# Nanobody substitutions against an Acidobacteriota toxin

The target is a toxin from Acidobacteriota, or possibly one domain of it. The site spans strands, loops and helices, mixing hydrophobic side chains with charged ones.

Target sequence: MANSYKITEFAVSDLKEIWEYIAEFNSESASRTINELTEKFHLLANNPMLGRTEHDYIIGLRSFPYKKYVIYYFPTENGVEIYRVFHGARNIEDSFEDYFEGLKS

Starting nanobody: QVQLQESGGGLVQPGGSLRLSCAASGSSIKDYIVGWYRQAPGKQREPVAISTSAGTAYYAEPVKGRFTISRDNAQNKVYLQMNSLKPEDTAVYYCWLPDLGFGRSSWGQGTQVTVSS

Modelled complex:
């Protein structure tokens, strides 16, 4: 029986932004990229521990790189929850800045 | 923009229990990761527990098996049930919603928990 994934509204918004960026150049490539990322969500759902642990950011968080992207997710009892999908050139520390500021206070 | 207010702290004897509440307003918490952090005197703020939007919970090792995070999305609240309390659990406890990549994290004002031996 295959496990499943749940995708957050944050990750849906991330995928929309990825699609829109690529689609300005080629809509077929944009759709293919989203399909490839979704196939990785299925892979992670069946292999929840495949990604690298990221507990320094948030306990329980894992990451899995794919091409220019990094998939951030949490293992669940029956698969995974896809939390964010960032473009790899994006500075991840800037994205967590408020979180890290809270930890230092 | 989400605003948070913690309650339920107090003085308790070792071995006792407390239930902390966090009331959120301004937006629904249903799609957020929610968490509890604590800060003891002279120490840095440290994670205690988080709940993913799907309700999966993760705990820091010192509290595993003793604390339970839960959420009530309909009432827009987060809870931390703290059992078998120890003097080491003495801290200000903060409710927290991280916002990875799109905005600012939200923090509450904190509620004091004191476990007096």
């Amino acid at each position: 029986m295959a496990n499943s994934y749940k995708i957050t509204e944050f990750a849906v918004s991330d995928l929309k932004e990825i699609w829109e960026y690529i689609a300005e150049f080629n809509s077929e490539s944009a759709s293919r990229t989203i399909n490839e990322l979704t196939e990785k969500f299925h892979l992670l759902a069946n292999n929840p521990m495949l990604g690298r642990t990221e507990h320094d950011y948030i306990i329980g968080l894992r990451s899995f790189p794919y091409k220019k992207y990094v998939i951030y997710y949490f293992p669940t009892e029956n698969g995974v929850e896809i939390y964010r999908v960032f473009h790899g050139a994006r500075n991840i520390e800037d994205s967590f800045e408020d979180y890290f500021e809270g930890l230092k206070s | 923009q989400v605003q948070l207010q913690e309650s339920g702290g107090g003085l308790v004897q070792p071995g006792g229990s407390l239930r902390l509440s966090c009331a959120a307003s301004g937006s629904s918490i249903k799609d957020y990761i929610v968490g509890w952090y604590r800060q003891a005197p002279g120490k840095q703020r440290e994670p205690v527990a988080i709940s993913t939007s799907a309700g999966t919970a993760y705990y820091a090792e010192p509290v595993k098996g003793r604390f339970t995070i839960s959420r009530d999305n309909a009432q827009n609240k987060v809870y931390l049930q703290m059992n078998s309390l120890k003097p080491e659990d003495t801290a200000v406890y903060y409710c927290w919603l991280p916002d990875l990549g799109f905005g600012r994290s939200s923090w509450g004002q904190g509620t004091q928990v004191t476990v007096s031996s």

Every structure and outcome here comes from computation, with no laboratory measurement behind it. Numbering runs sequentially along each chain, and residues belong to the nanobody unless marked as the target's. Each variant is compared with the parent sequence, the best design so far, and replaces it only by improving on it.

## 1. S53A, Y58F and S105F

Q: Do S53A, Y58F and S105F undermine what the parent sequence does well?

A: No, the variant is predicted to keep pace. In CDR2, A53 hydrogen-bonds to target E81 through its backbone, while F58 keeps the ring contacts but loses the bond to target P75. In CDR3, F105 meets target F96 and Y99, but Y37 and W96 lose interactions with that tyrosine. Gains and losses may cancel.

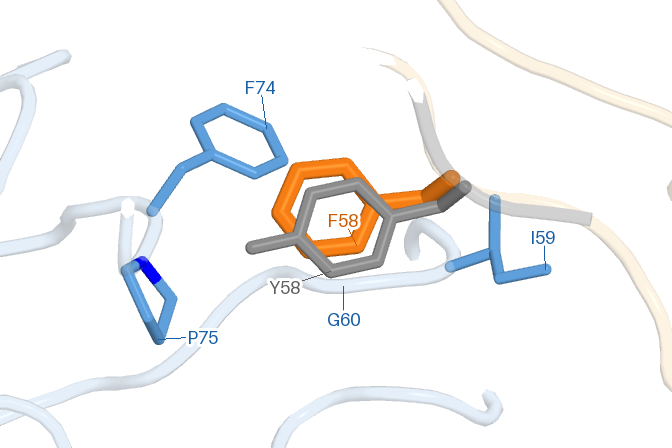
Y58F, with the old side chain gray, the new one orange, and target I59, G60, F74 and P75 blue. Only one of the repeated predictions is pictured each time, with dashes for its possible hydrogen bonds; the text follows the consensus of the predictions, so the two can differ.

## 2. G101R

Q: Is it correct to say that G101R outperforms the parent sequence?

A: No, predicted performance is on par. A marginal CDR3 contact becomes a positive charge near target R84, and contacts elsewhere with target F10, D98 and Y99 are lost. The contacts do not explain why this is tolerated.

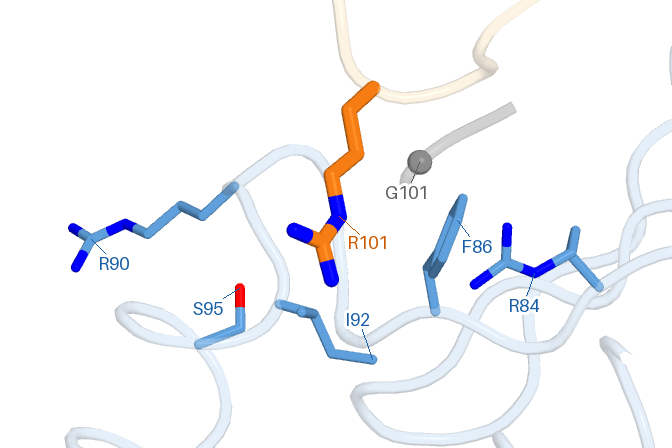
G101R near target R84, F86, R90 and S95.

## 3. T52R

Q: If T52R were the only difference from the parent sequence, would predicted binding remain the same?

A: No, it would be expected to decrease. T52 in CDR2 rests against target F74 and hydrogen-bonds to target E81. Arginine cannot be placed reliably and is probably too long to fill both roles.

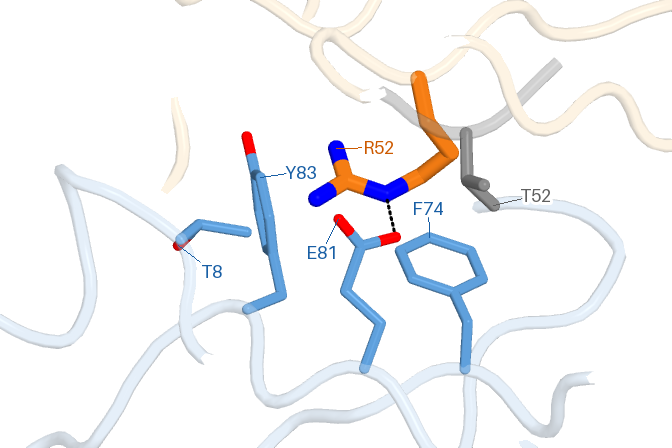
T52R among target T8, F74, E81 and Y83.

## 4. R104G

Q: Were the binder to carry R104G, how would it fare?

A: Likely on par with the parent sequence. This CDR3 position gives up its packing and backbone hydrogen bond with target D98, and Y37 loses its bond to target Y99. These interactions appear dispensable here.

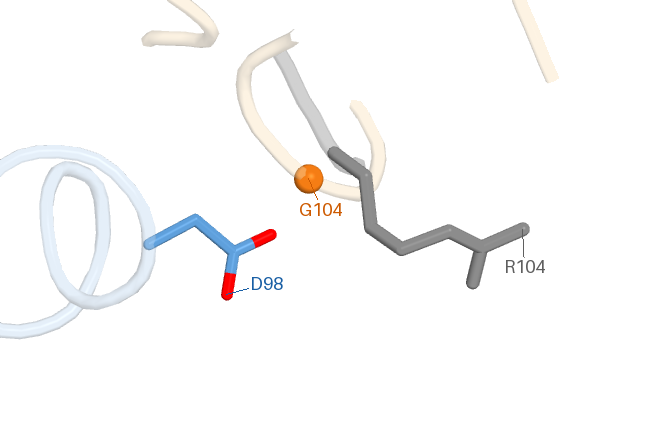
R104G beside target D98.

## 5. I33E

Q: Does I33E undermine the parent sequence's predicted binding?

A: Yes, it is predicted to weaken it. I33 in CDR1 lies against target F74 and Y83. Glutamate leaves the arrangement uncertain, plausibly because burying a charge against these rings is costly.

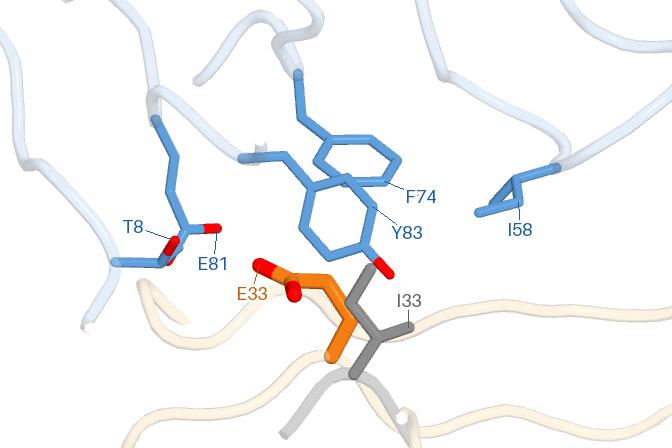
I33E with target I58, F74, E81 and Y83.

## 6. S105H

Q: Is it correct to say that S105H outperforms the parent sequence?

A: No, the two are predicted to be level. Histidine trades a backbone bond to target D98 for packing against target D98 and Y99. W107 also reaches that tyrosine, but R104 loses the aspartate, suggesting an even exchange.

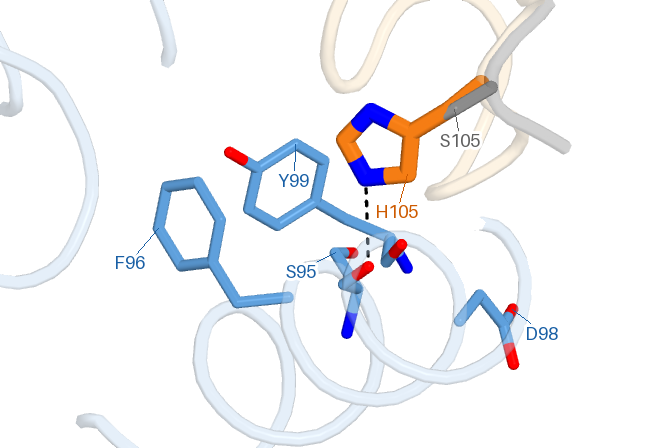
S105H alongside target S95, F96, D98 and Y99.

## 7. Y58W

Q: If Y58W were the only difference, would predicted binding remain the same?

A: No, it is predicted to fall. Y58 fits against target I59, G60 and F74 and hydrogen-bonds to the backbone of target P75. Tryptophan has no dependable placement, and its double ring may be too large.

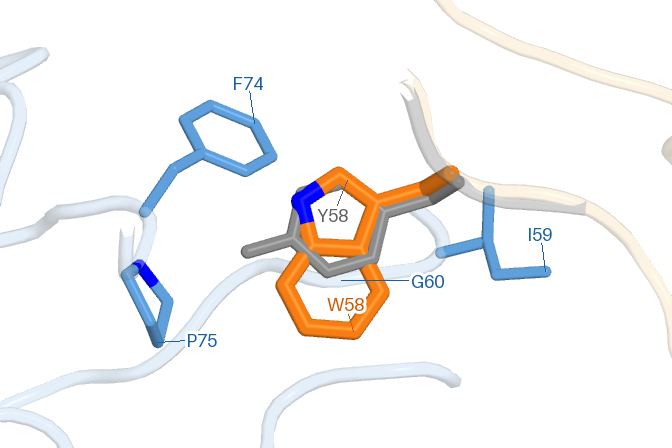
Y58W with target I59, G60, F74 and P75.

## 8. I33G

Q: Were the binder to carry I33G, how would it fare?

A: Likely worse than the parent sequence. Glycine removes the side chain that meets target F74 and Y83, and the complex becomes uncertain. Together with I33E, this suggests that the position needs hydrophobic bulk.

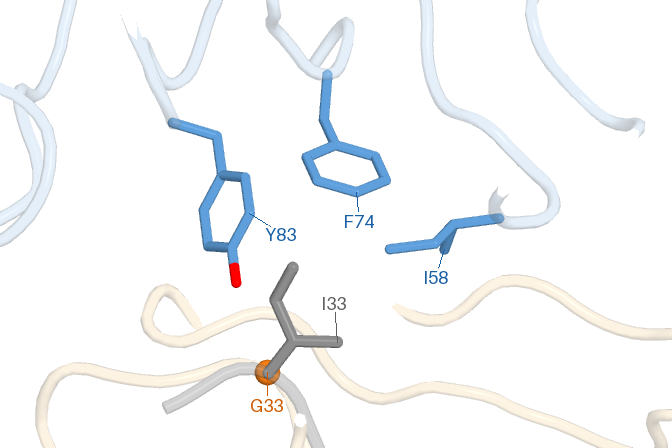
I33G laid onto the earlier design's pose, with target I58, F74 and Y83.

## 9. S53I, Y58H and P98L

Q: Do S53I, Y58H and P98L undermine what the parent sequence does well?

A: No, they are predicted to build on it, and all three are carried forward. I53 gives up serine's bond to target E81 and only grazes the surface. H58 preserves tyrosine's contacts, including the bond to target P75. In CDR3, L98 settles against target I58 and Y99, where proline contributed little. Added hydrophobic contact may outweigh losses at F102, R104 and W107, but this variant isolates no substitution.

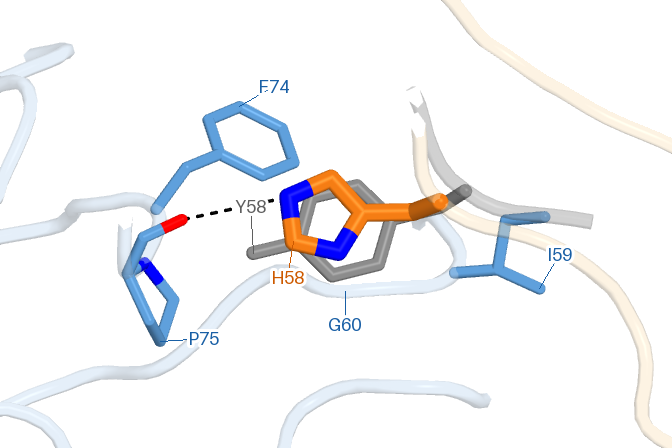
Y58H beside target I59, G60, F74 and P75.

## 10. T52N

Q: Is it correct to say that T52N outperforms the new parent sequence?

A: No, it is predicted to underperform by a wide margin, with no reliable arrangement. Asparagine can form hydrogen bonds but lacks threonine's branched shape and methyl group, which probably let T52 engage target F74 and E81 together.

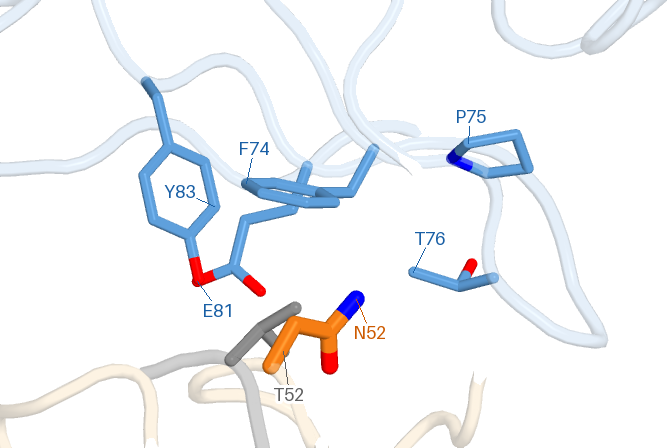
T52N among target F74, T76, E81 and Y83.

## 11. R104H

Q: If R104H were the only difference, would predicted binding remain the same?

A: Yes, roughly. In this parent sequence, R104 forms a salt bridge with target D98, and histidine offers a hydrogen bond instead. Packing against target Y99 shifts from L98 to Y37. The salt bridge seems replaceable.

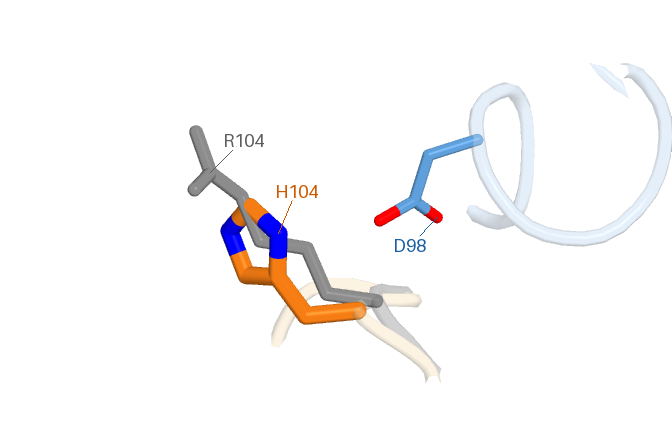
R104H beside target D98.

## 12. I53S

Q: Were the binder to carry I53S, how would it fare?

A: Likely worse than the parent sequence, and its placement becomes uncertain. Restoring serine alone shows that isoleucine contributes in this background, although its faint contacts with target T8 and E81 do not explain why.

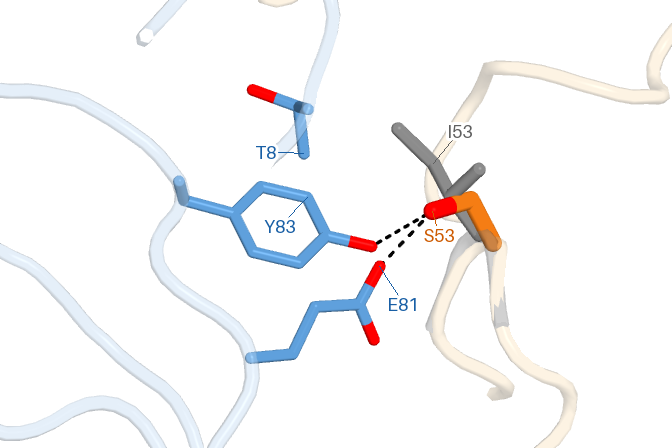
I53S near target T8, E81 and Y83.

## 13. T52N, R104G and S105V

Q: Do T52N, R104G and S105V undermine what the parent sequence does well?

A: Yes, the predicted loss is large. The replaced residues contact target F74 and E81, target D98, and target Y99, respectively, and none of the new ones can be located with confidence. T52N could account for the loss, given its effect alone, but the others may contribute.

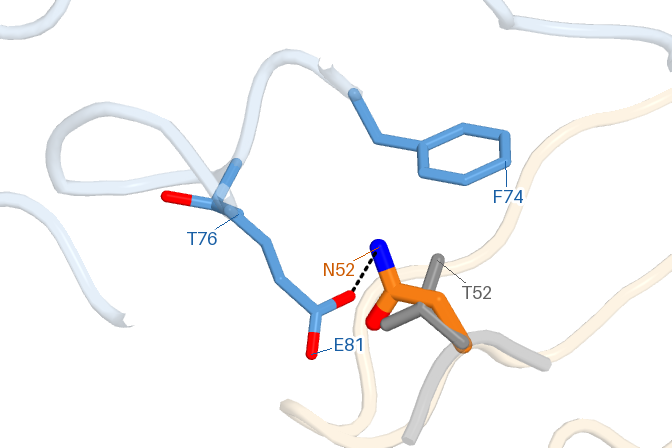
T52N with target F74, T76 and E81.

## 14. G103E

Q: Is it correct to say that G103E outperforms the parent sequence?

A: Yes, it is predicted to do so, and it is carried forward. Glycine in CDR3 only skims the target, whereas glutamate forms a salt bridge with target R84. Pairing these charges plausibly outweighs the lost contact between L100 and target F96.

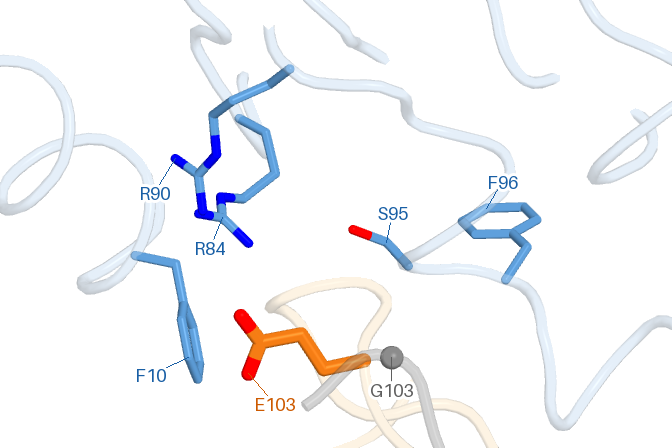
G103E near target R84, R90, S95 and F96.

## 15. I33K, Y59R and L98N

Q: If I33K, Y59R and L98N were the only differences, would predicted binding remain the same?

A: No, it would be expected to drop sharply. I33 sits against target F74 and Y83, while Y59 in CDR2 brushes target I59, and L98 now only brushes target I58 and F96. The variant yields no trustworthy arrangement. Charged and polar groups probably suit this hydrophobic surface poorly, though the blame cannot be divided.

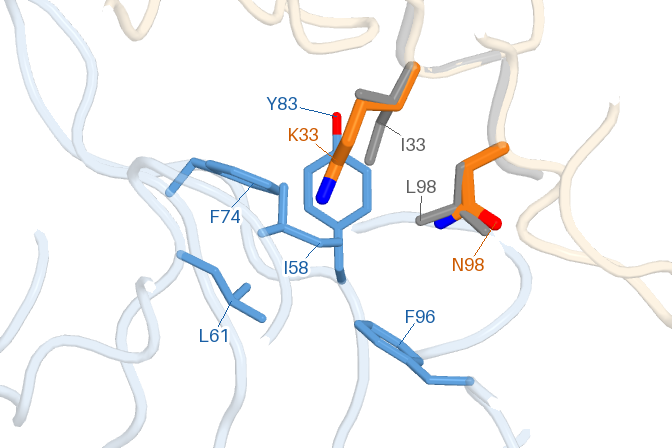
I33K and L98N laid onto the earlier design's pose, with target I58, L61, F74, Y83 and F96.

## 16. L100G

Q: Were the binder to carry L100G, how would it fare?

A: Likely far better, and it becomes the parent sequence. Leucine in CDR3 presses against target F10 and Y83, which glycine scarcely reaches, and H58 gains packing with target P75. These contacts hardly explain so large a gain. Glycine may relieve crowding or permit a more favorable loop shape.

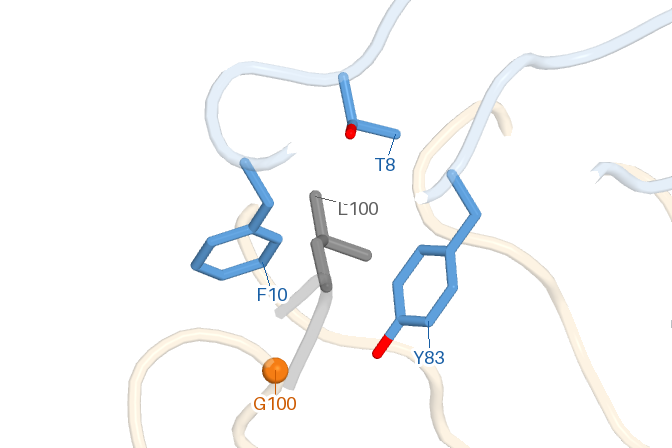
L100G beside target T8, F10 and Y83.

## 17. A54L, G101R and E103G

Q: Do A54L, G101R and E103G undermine what the parent sequence does well?

A: No, they are predicted to build on it, and all three are kept. L54 in CDR2 retains the backbone bond to target E81 and extends to target K6 and T8. R101 lies against target F10 and bonds through its backbone to target R84, while G103 surrenders the salt bridge. T56, H58 and L98 also gain contacts.

Broader packing may compensate for the lost charge pair, but no substitution can take sole credit. G101R was neutral in variant 2, so any benefit from it probably depends on its neighbors.

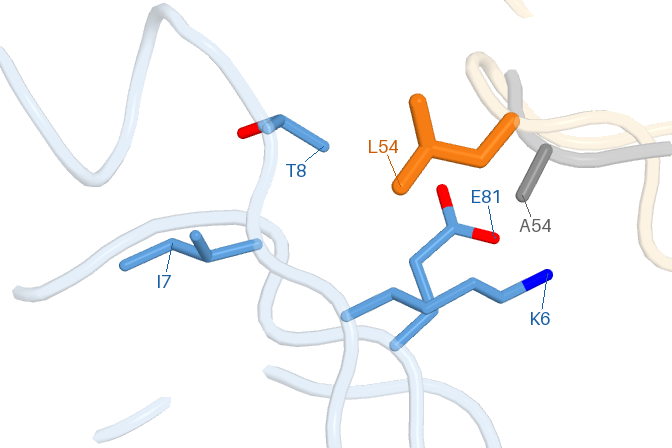
A54L with target K6, I7, T8 and E81.

## 18. S105E

Q: Is it correct to say that S105E outperforms the parent sequence?

A: No, predicted performance is on par. Serine only grazes target D98 and Y99, and glutamate reaches target L103. However, Y37 loses target Y99 and L103, and W96 loses the same tyrosine, suggesting another even trade.

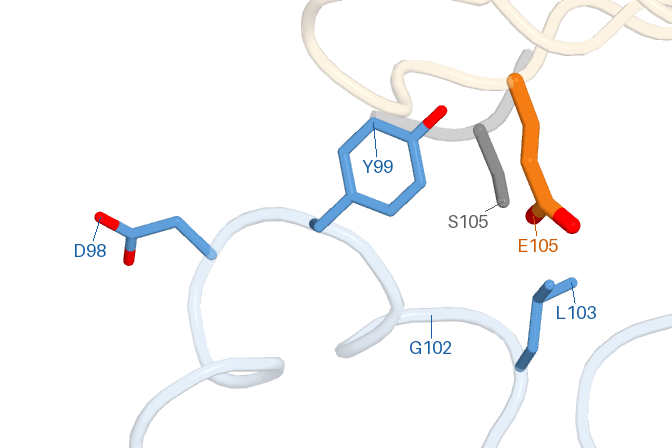
S105E near target D98, Y99, G102 and L103.

## 19. G100Y

Q: If G100Y were the only difference, would predicted binding remain the same?

A: No, it is predicted to decrease. G100 now makes backbone hydrogen bonds to target Y83 and R84. Tyrosine replaces these with packing against target F10 and R84, while T56, L98 and R101 lose interactions. As with leucine, bulk here may hinder the backbone's close approach.

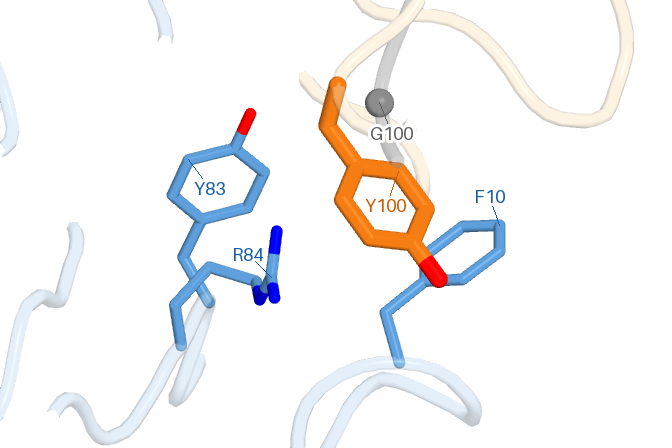
G100Y beside target F10, Y83 and R84.

## What this target wants from a binder

Variant 17 is the best design overall, with a confidently modelled interface and predicted binding far better than the start. It carries S53I, A54L, Y58H, P98L, L100G and G101R.

Final sequence: QVQLQESGGGLVQPGGSLRLSCAASGSSIKDYIVGWYRQAPGKQREPVAISTILGTAHYAEPVKGRFTISRDNAQNKVYLQMNSLKPEDTAVYYCWLLDGRFGRSSWGQGTQVTVSS

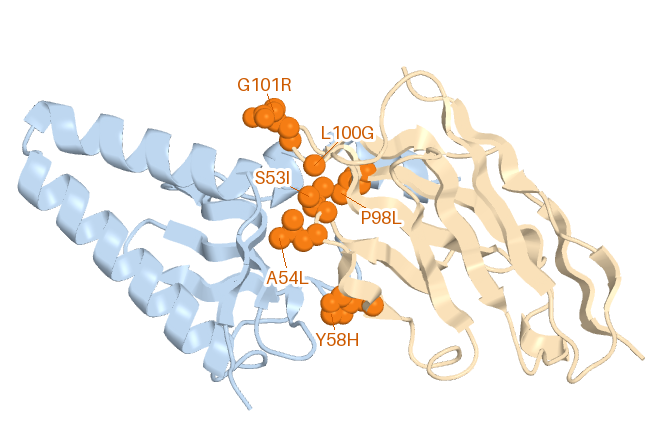
The final complex, with the target pale blue, the binder pale orange and side chains that differ from the start as orange spheres.

The predictions favor a closely fitted hydrophobic center around target I59, F74 and Y83. Isoleucine suits position 33, and threonine suits position 52, where it also bonds to target E81. P47 and I50 add packing but remain untested. Position 58 accepts a single ring: histidine, tyrosine or phenylalanine.

Around this center, they favor isoleucine at 53, which in the final model meets target T8, F10 and Y83. Leucines at 54 and 98 and arginine at 101 extend the contact, although their gains come only in combinations. Position 100 favors glycine, whose backbone bonds to target Y83 and R84. Positions 104 and 105, facing the helix that bears target D98 and Y99, tolerate several side chains without improvement.

The predictions argue against charge or glycine at 33, arginine or asparagine at 52, a return to serine at 53, tryptophan at 58, and bulky side chains at 100.